# Nanobody mutations against a phage ABA sandwich domain-containing protein

The target was a phage ABA sandwich domain-containing protein.

Target sequence: MPKMPLWKTPKDIAKALEDGDGFWEDERWSPIMLIVMSGTEYEGREISVAWQIEFDPSEDVFEAANARLEDKEIDPDGYGWGEYIQKAIQESNPVLAKRLHTTDCELGTCVIWVESEDDCRALLEATWKLIFTE

Starting nanobody, numbered sequentially: QVQLVESGGGLVQPGGSLRLSCAASGFKSLRLIYSWVRQAPGEGFEWVSSITRGGNTQDGDSAKGRFTTSRDDAKNTLYLQMSNLQPEDTGVYYCATLYRGFGDYRLLSWGQGTQVTVSS

Predicted complex (target, then binder):
Amino acid sequence: MPKMPLWKTPKDIAKALEDGDGFWEDERWSPIMLIVMSGTEYEGREISVAWQIEFDPSEDVFEAANARLEDKEIDPDGYGWGEYIQKAIQESNPVLAKRLHTTDCELGTCVIWVESEDDCRALLEATWKLIFTE
Amino acid sequence: QVQLVESGGGLVQPGGSLRLSCAASGFKSLRLIYSWVRQAPGEGFEWVSSITRGGNTQDGDSAKGRFTTSRDDAKNTLYLQMSNLQPEDTGVYYCATLYRGFGDYRLLSWGQGTQVTVSS
Repeated sequence: MPKMPLWKTPKDIAKALEDGDGFWEDERWSPIMLIVMSGTEYEGREISVAWQIEFDPSEDVFEAANARLEDKEIDPDGYGWGEYIQKAIQESNPVLAKRLHTTDCELGTCVIWVESEDDCRALLEATWKLIFTE
Repeated sequence: QVQLVESGGGLVQPGGSLRLSCAASGFKSLRLIYSWVRQAPGEGFEWVSSITRGGNTQDGDSAKGRFTTSRDDAKNTLYLQMSNLQPEDTGVYYCATLYRGFGDYRLLSWGQGTQVTVSS
């Protein structure tokens, strides 16, 4: 069972984004990628900083987790994982669940983003546990 | 920072072949799209081809049937195999990365380019 990484981000995320042309990413949560972006537009609103996680459930590391989804009759693709994560968070943290953006999920990639660092930390830690501790 | 370095350009006769390479660093996102773009002398930029993480390619009209785009994820390297080159293919070839964002594509970076010259 892999150990969950410590949450660590730049002290000044706006500066890090400026230095990275609006883009900052963190591989320490591999196989989950943490991505932060500036200048996102969503439903006519400008989101100054968007926080995103993404992963490819076809990678071998997800084999056991995917089998658990299949046992629940959920397809272990990006759409199925997105729905499953949102449902699991609805049970434990319904306020966060309403703030998840899951419409960017694809067959090959689970993509979920949120509008704050605190929500992203909660999302990422919950997702890690769903993948590795069940 | 994303860094892209093109190589493999050179002088070739009409009908010849070249393979361009683009070494990428700094981005690991699953949603990157890599593209080849070229600029002939005195002209604007022309999209040549694109390839997704999954290996799906999309080619521009000038590339169809002659150019093949591929990637090697272990090396973070993009390739453009060009065949049957003609003088109108002369120009500077750039690789670029795009990120598929929230309803749009975002250009992240592109390199300094590599010169391709097709002349007899």

All structures and binding outcomes here came from computational prediction, not from experiments.

## 1. F102G

F102G, in CDR3, was a predicted gain for binding and became the baseline. Phe102 had packed against the target's Met37, Thr40, Ala50, Gln52 and Trp113, whereas glycine made only a backbone hydrogen bond to Gln52. Binder Arg31 and Arg100 gained salt bridges to target Glu54 and Asp104, respectively, though CDR1 lost some hydrogen bonds. Glycine's flexibility may have let the loop settle better.

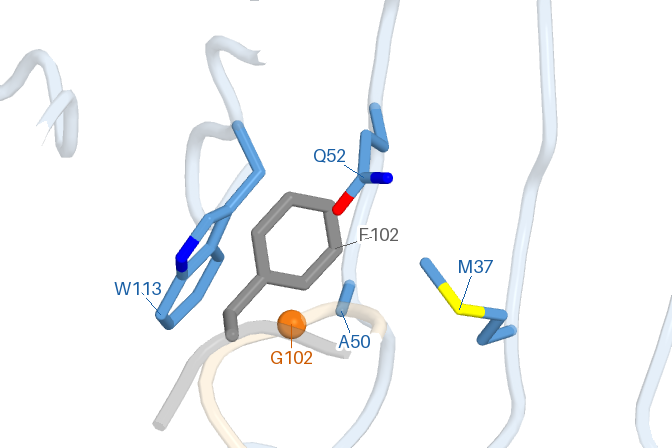
F102G near target Met37, Ala50, Gln52 and Trp113, with the old side chain gray, the new residue orange and target residues blue. Only one of the repeated predictions is pictured each time, with dashes for its possible hydrogen bonds; the discussion ignores those that don't recur across predictions.

## 2. G101R

For this binder, G101R was predicted to hinder binding severely. Gly101, in CDR3, had only grazed the target's Met37 and Gln52, and with arginine no reliable pose emerged. A long, charged side chain probably suited this largely nonpolar patch poorly.

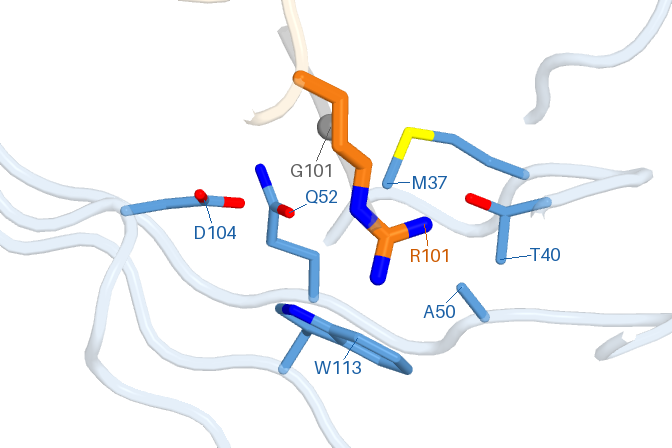
G101R with target Met37, Thr40, Ala50, Gln52, Asp104 and Trp113.

## 3. R106V and L108W

With R106V and L108W in CDR3, modelled engagement was badly impaired. Arg106 had packed on target Phe23 and Met37 and hydrogen-bonded to the Ser38 backbone, while Leu108 also lay against Phe23. The variant had no dependable pose, and neither mutation could be blamed individually.

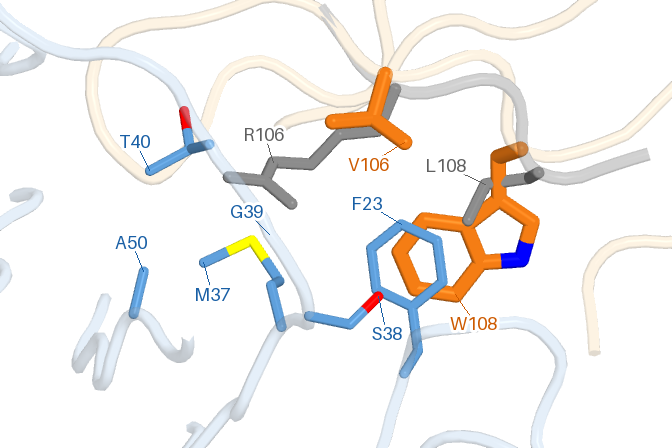
R106V and L108W near target Phe23, Met37 and Ser38.

## 4. G101F

G101F left the binder's predicted stickiness about the same, so it was not kept. The ring filled the patch that glycine had skimmed, contacting target Met37, Thr40, Ala50 and Trp113. CDR1 gained hydrogen bonds to target Glu54, but binder Arg31 and Tyr99 lost their polar contacts with it, perhaps cancelling the benefit.

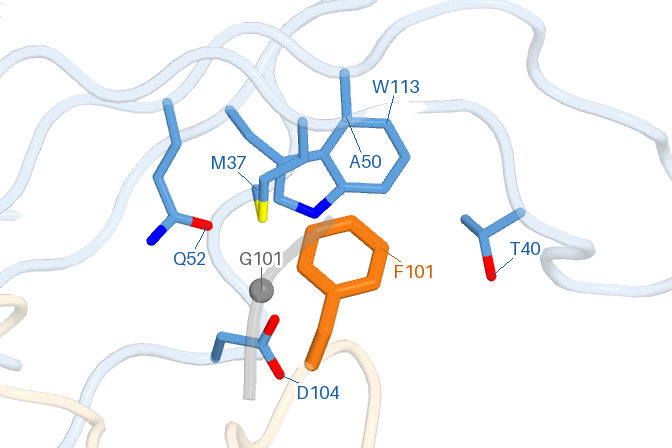
G101F with target Met37, Thr40, Ala50 and Trp113.

## 5. G54D and R100K

G54D and R100K together were binding-neutral in the prediction and were not retained. CDR2 position 54 had no lasting target contact as either residue. In CDR3, lysine preserved arginine's salt bridge to target Asp104, suggesting that either positive side chain could serve.

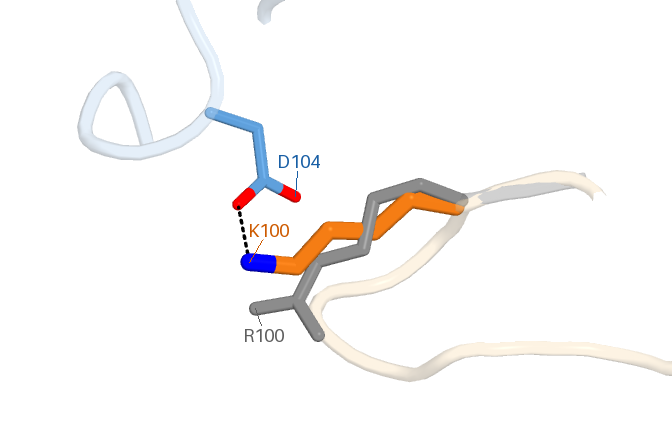
R100K beside target Asp104.

## 6. G101Q and G102Y

For this binder, G101Q with G102Y was expected to hinder binding greatly. The CDR3 glycines had sat by target Met37 and Gln52, with Gly102 bonding to Gln52 through its backbone. No trustworthy pose remained, possibly because two added side chains crowded the loop.

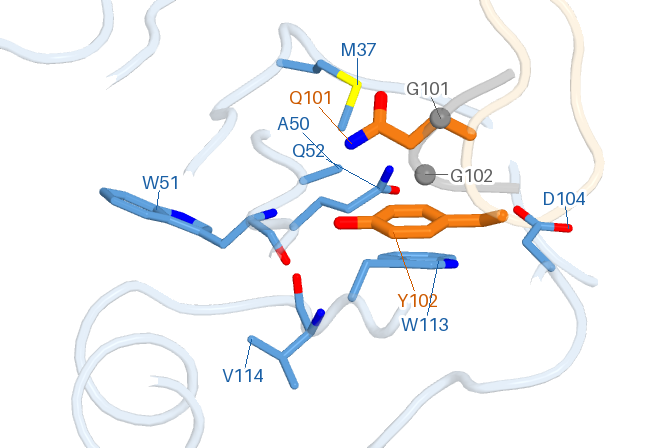
G101Q and G102Y, overlaid on the earlier pose near target Met37, Gln52 and Trp113.

## 7. F27S and G103R

Once the binder took on F27S and G103R, its computed engagement fell sharply. CDR1's Phe27 had rested on target Glu25, and CDR3's Gly103 had made a backbone hydrogen bond to target Asp104. Losing the ring, restricting the loop or both could explain why no convincing pose was found.

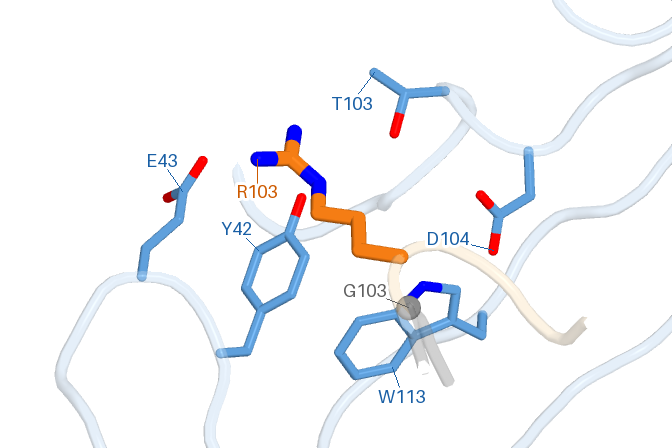
G103R, overlaid on the earlier pose near target Tyr42, Thr103 and Asp104.

## 8. R31Q and G101F

R31Q with G101F made the binder stickier in the model, and both entered the baseline. In CDR1, Arg31 had formed salt bridges with target Glu54 and Glu106, whereas glutamine touched the area only lightly. Phe101 again covered target Met37, Thr40, Ala50 and Trp113, and binder Ser29 and Leu30 gained hydrogen bonds to Glu54. Since G101F alone had been neutral, glutamine apparently helped in this setting despite the lost salt bridges.

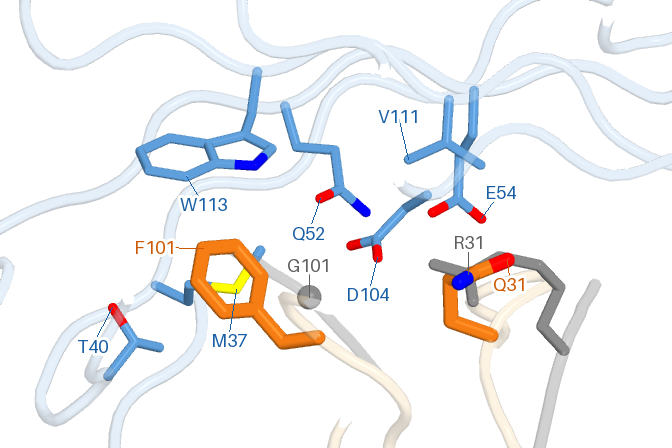
R31Q and G101F with target Met37, Glu54, Val111 and Trp113.

## 9. Y99N and F101V

Y99N with F101V was a large predicted loss for binding. Tyr99 had packed on target Phe23 and Met37 and hydrogen-bonded to Gln52, while Phe101 covered the neighbouring patch. Shrinking both CDR3 aromatics left no credible pose, plausibly because too much nonpolar contact disappeared.

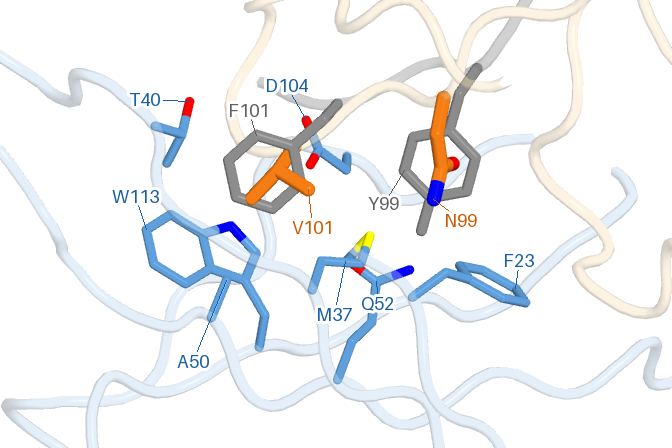
Y99N and F101V near target Phe23, Met37, Gln52 and Trp113.

## 10. G103K and L108Y

For this binder, G103K and L108Y together hindered predicted binding. Lys103 lost glycine's backbone hydrogen bond to target Asp104 and found no stable partner. Tyr108 kept leucine's contact with target Phe23 and added a hydrogen bond to Glu25, but binder Phe27 came off Phe23. Either CDR3 mutation could have been responsible.

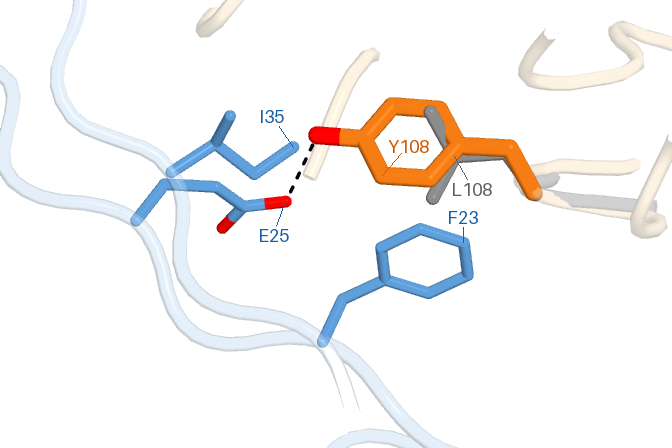
L108Y with target Phe23, Glu25 and Ile35, the old binder overlaid on the new pose.

## 11. R53H

With R53H, modelled engagement was enhanced, and this variant became the baseline. Arg53, in CDR2, had formed a salt bridge with target Glu59. Histidine instead packed against and hydrogen-bonded to Asp56 in a target loop, and binder Gln1 gained contact with target Gly20. A compact, close-fitting side chain may have been worth more than an exposed charge pair.

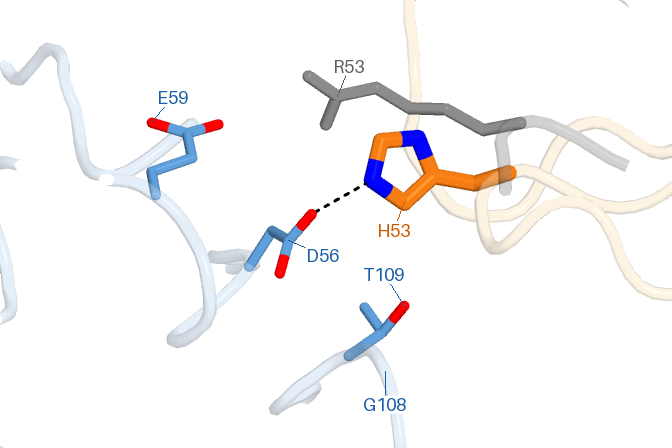
R53H with target Asp56, Glu59, Gly108 and Thr109.

## 12. F101G

F101G rendered the binder less sticky in the prediction. Removing the ring gave up the packing on target Met37, Thr40, Ala50 and Trp113 for a faint touch on Met37 and Gln52. Binder Arg100 also lost some contact with target Asp104 and Glu106. With Gln31 and His53 present, the phenylalanine therefore made a contribution of its own.

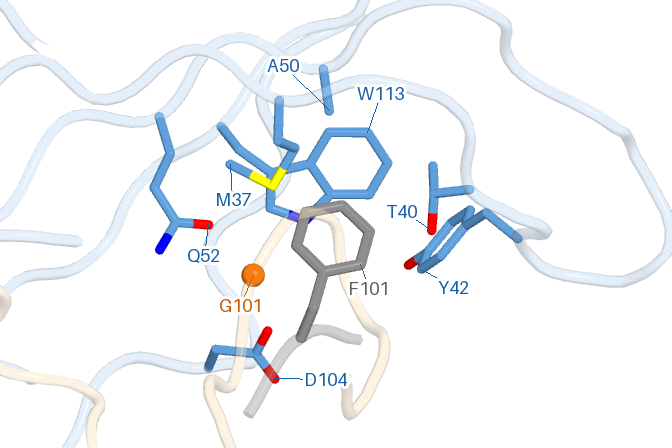
F101G near target Met37, Thr40, Ala50 and Trp113.

## 13. L30D

L30D was a major loss for computed binding. CDR1's Leu30 had nestled among target Met33, Glu54, Phe55, Asp56 and Thr109, with a backbone hydrogen bond to Glu54. Aspartate gave no reliable pose, probably because it removed nonpolar packing and put a negative charge beside two acidic residues.

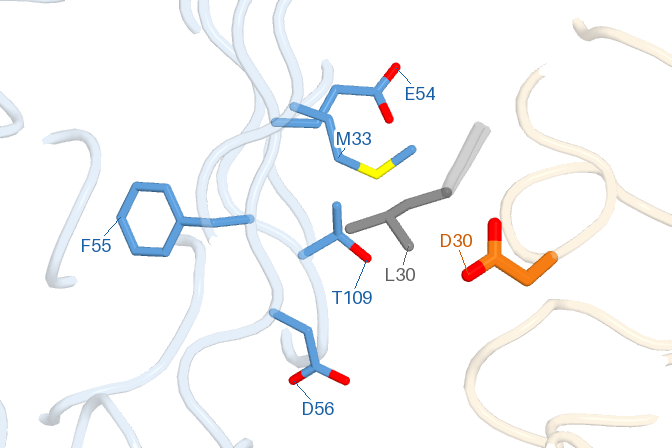
L30D, overlaid on the earlier pose among target Met33, Glu54, Phe55, Asp56 and Thr109.

## 14. L108W

For this binder, L108W alone was predicted to hinder binding. Tryptophan packed on target Phe23 just as leucine had, while binder Gln1 lost contact with target Gly20. The extra bulk gained no new partner, but the contacts did not clearly explain the decline.

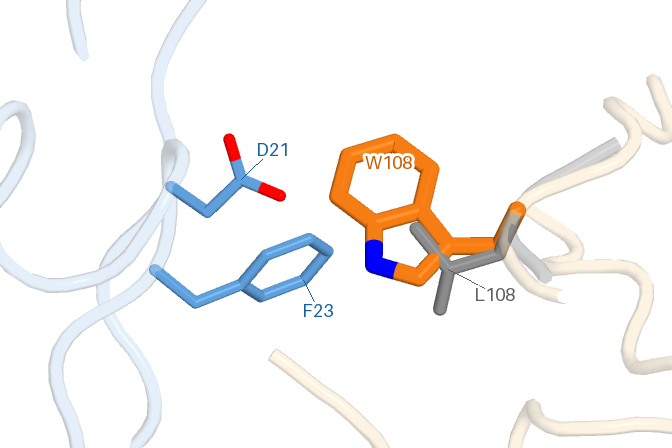
L108W beside target Asp21 and Phe23.

## 15. F101Y

When the binder took on F101Y, its predicted engagement was greatly impaired. Tyrosine still touched target Met37 and Thr40 but lost Ala50 and Trp113. The added hydroxyl probably kept the ring from seating in the nonpolar part of the patch.

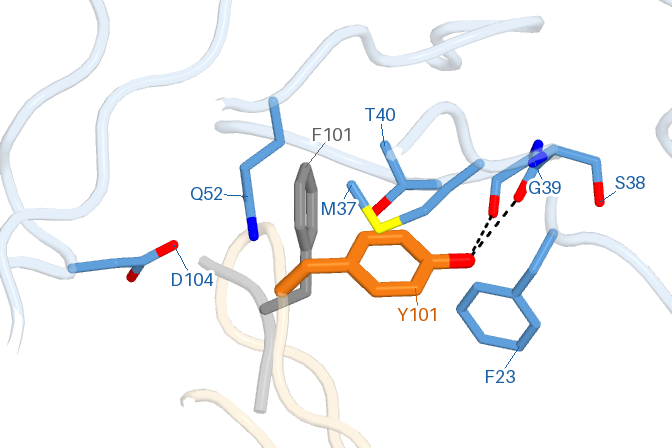
F101Y with target Met37, Thr40 and Gln52.

## 16. Q31R

Q31R made the binder far less sticky in the model. Arginine kept glutamine's packing on target Val111 and added a salt bridge to Glu106 and a hydrogen bond to the Asp104 backbone. However, binder Arg100 lost its packing on Asp104 and Glu106 and its own bond to that backbone. The two arginines seemed to compete for one acidic loop.

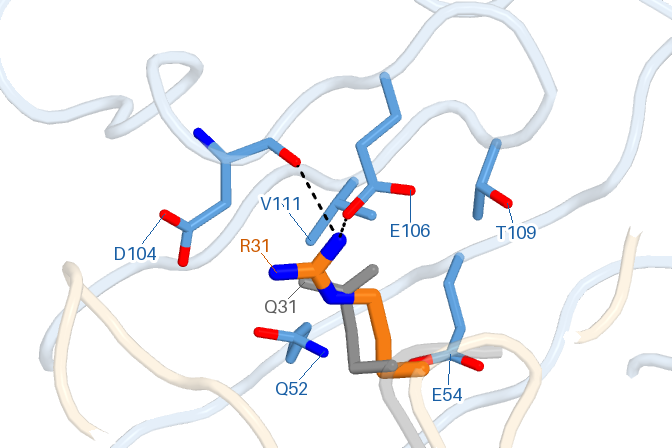
Q31R near target Asp104, Glu106 and Val111.

## 17. F27Y and L108R

F27Y with L108R was a large predicted loss for binding. Phe27 had packed on target Phe23, Glu25 and Ile35, but tyrosine lay against target Glu27 and Ser30 instead. Arg108 stayed on Phe23 and added a salt bridge to Glu25. The pose shifted, costing binder Ser29 its hydrogen bond to target Glu54, and the two mutations' effects could not be separated.

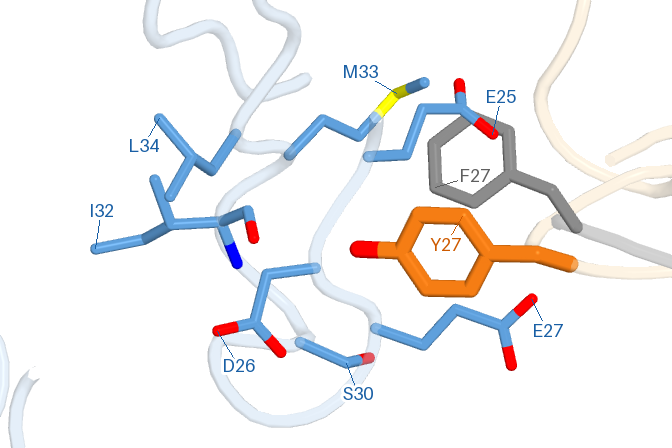
F27Y near target Glu25, Glu27 and Ser30, the old binder overlaid on the new pose.

## What the predictions favored

The best design was variant 11, carrying R31Q, R53H, G101F and F102G. Its predicted binding was far better than the starting nanobody's, with moderate confidence in the interface.

Final sequence: QVQLVESGGGLVQPGGSLRLSCAASGFKSLQLIYSWVRQAPGEGFEWVSSITHGGNTQDGDSAKGRFTTSRDDAKNTLYLQMSNLQPEDTGVYYCATLYRFGGDYRLLSWGQGTQVTVSS

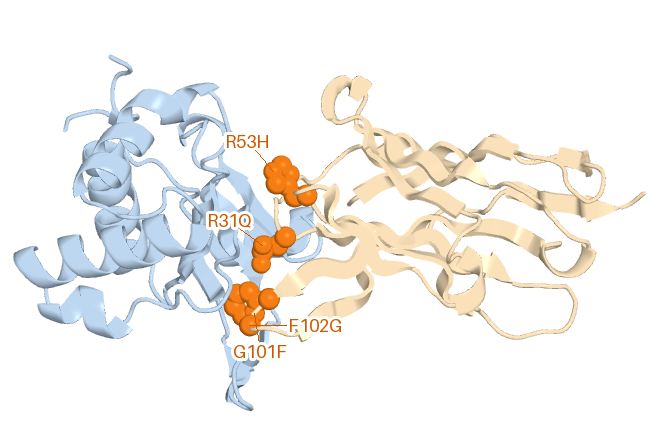
The final complex, with the target pale blue, the binder pale orange and side chains that differ from the start as orange spheres.

The predictions favored nonpolar packing across the target's strands. Binder Phe101 suited the Met37, Thr40, Ala50 and Trp113 patch, and Leu30 suited the site between Met33 and Thr109. Phe27, Tyr99 and Leu108 gathered around target Phe23, although the first two were only ever changed in paired mutations.

Polar contacts worked best with one positive side chain, at binder position 100, facing target Asp104 and Glu106, and neutral glutamine nearby at 31. His53 fitted target Asp56, while Ser29 and the Leu30 backbone bonded to target Glu54. Glycines at 102 and 103 let the CDR3 backbone bond to target Asp104.

The models disfavored arginine or tyrosine at 101, aspartate at 30, extra bulk at 108 and arginine at 31 alongside Phe101. Even on this acidic surface, an additional salt bridge did not ensure better predicted binding.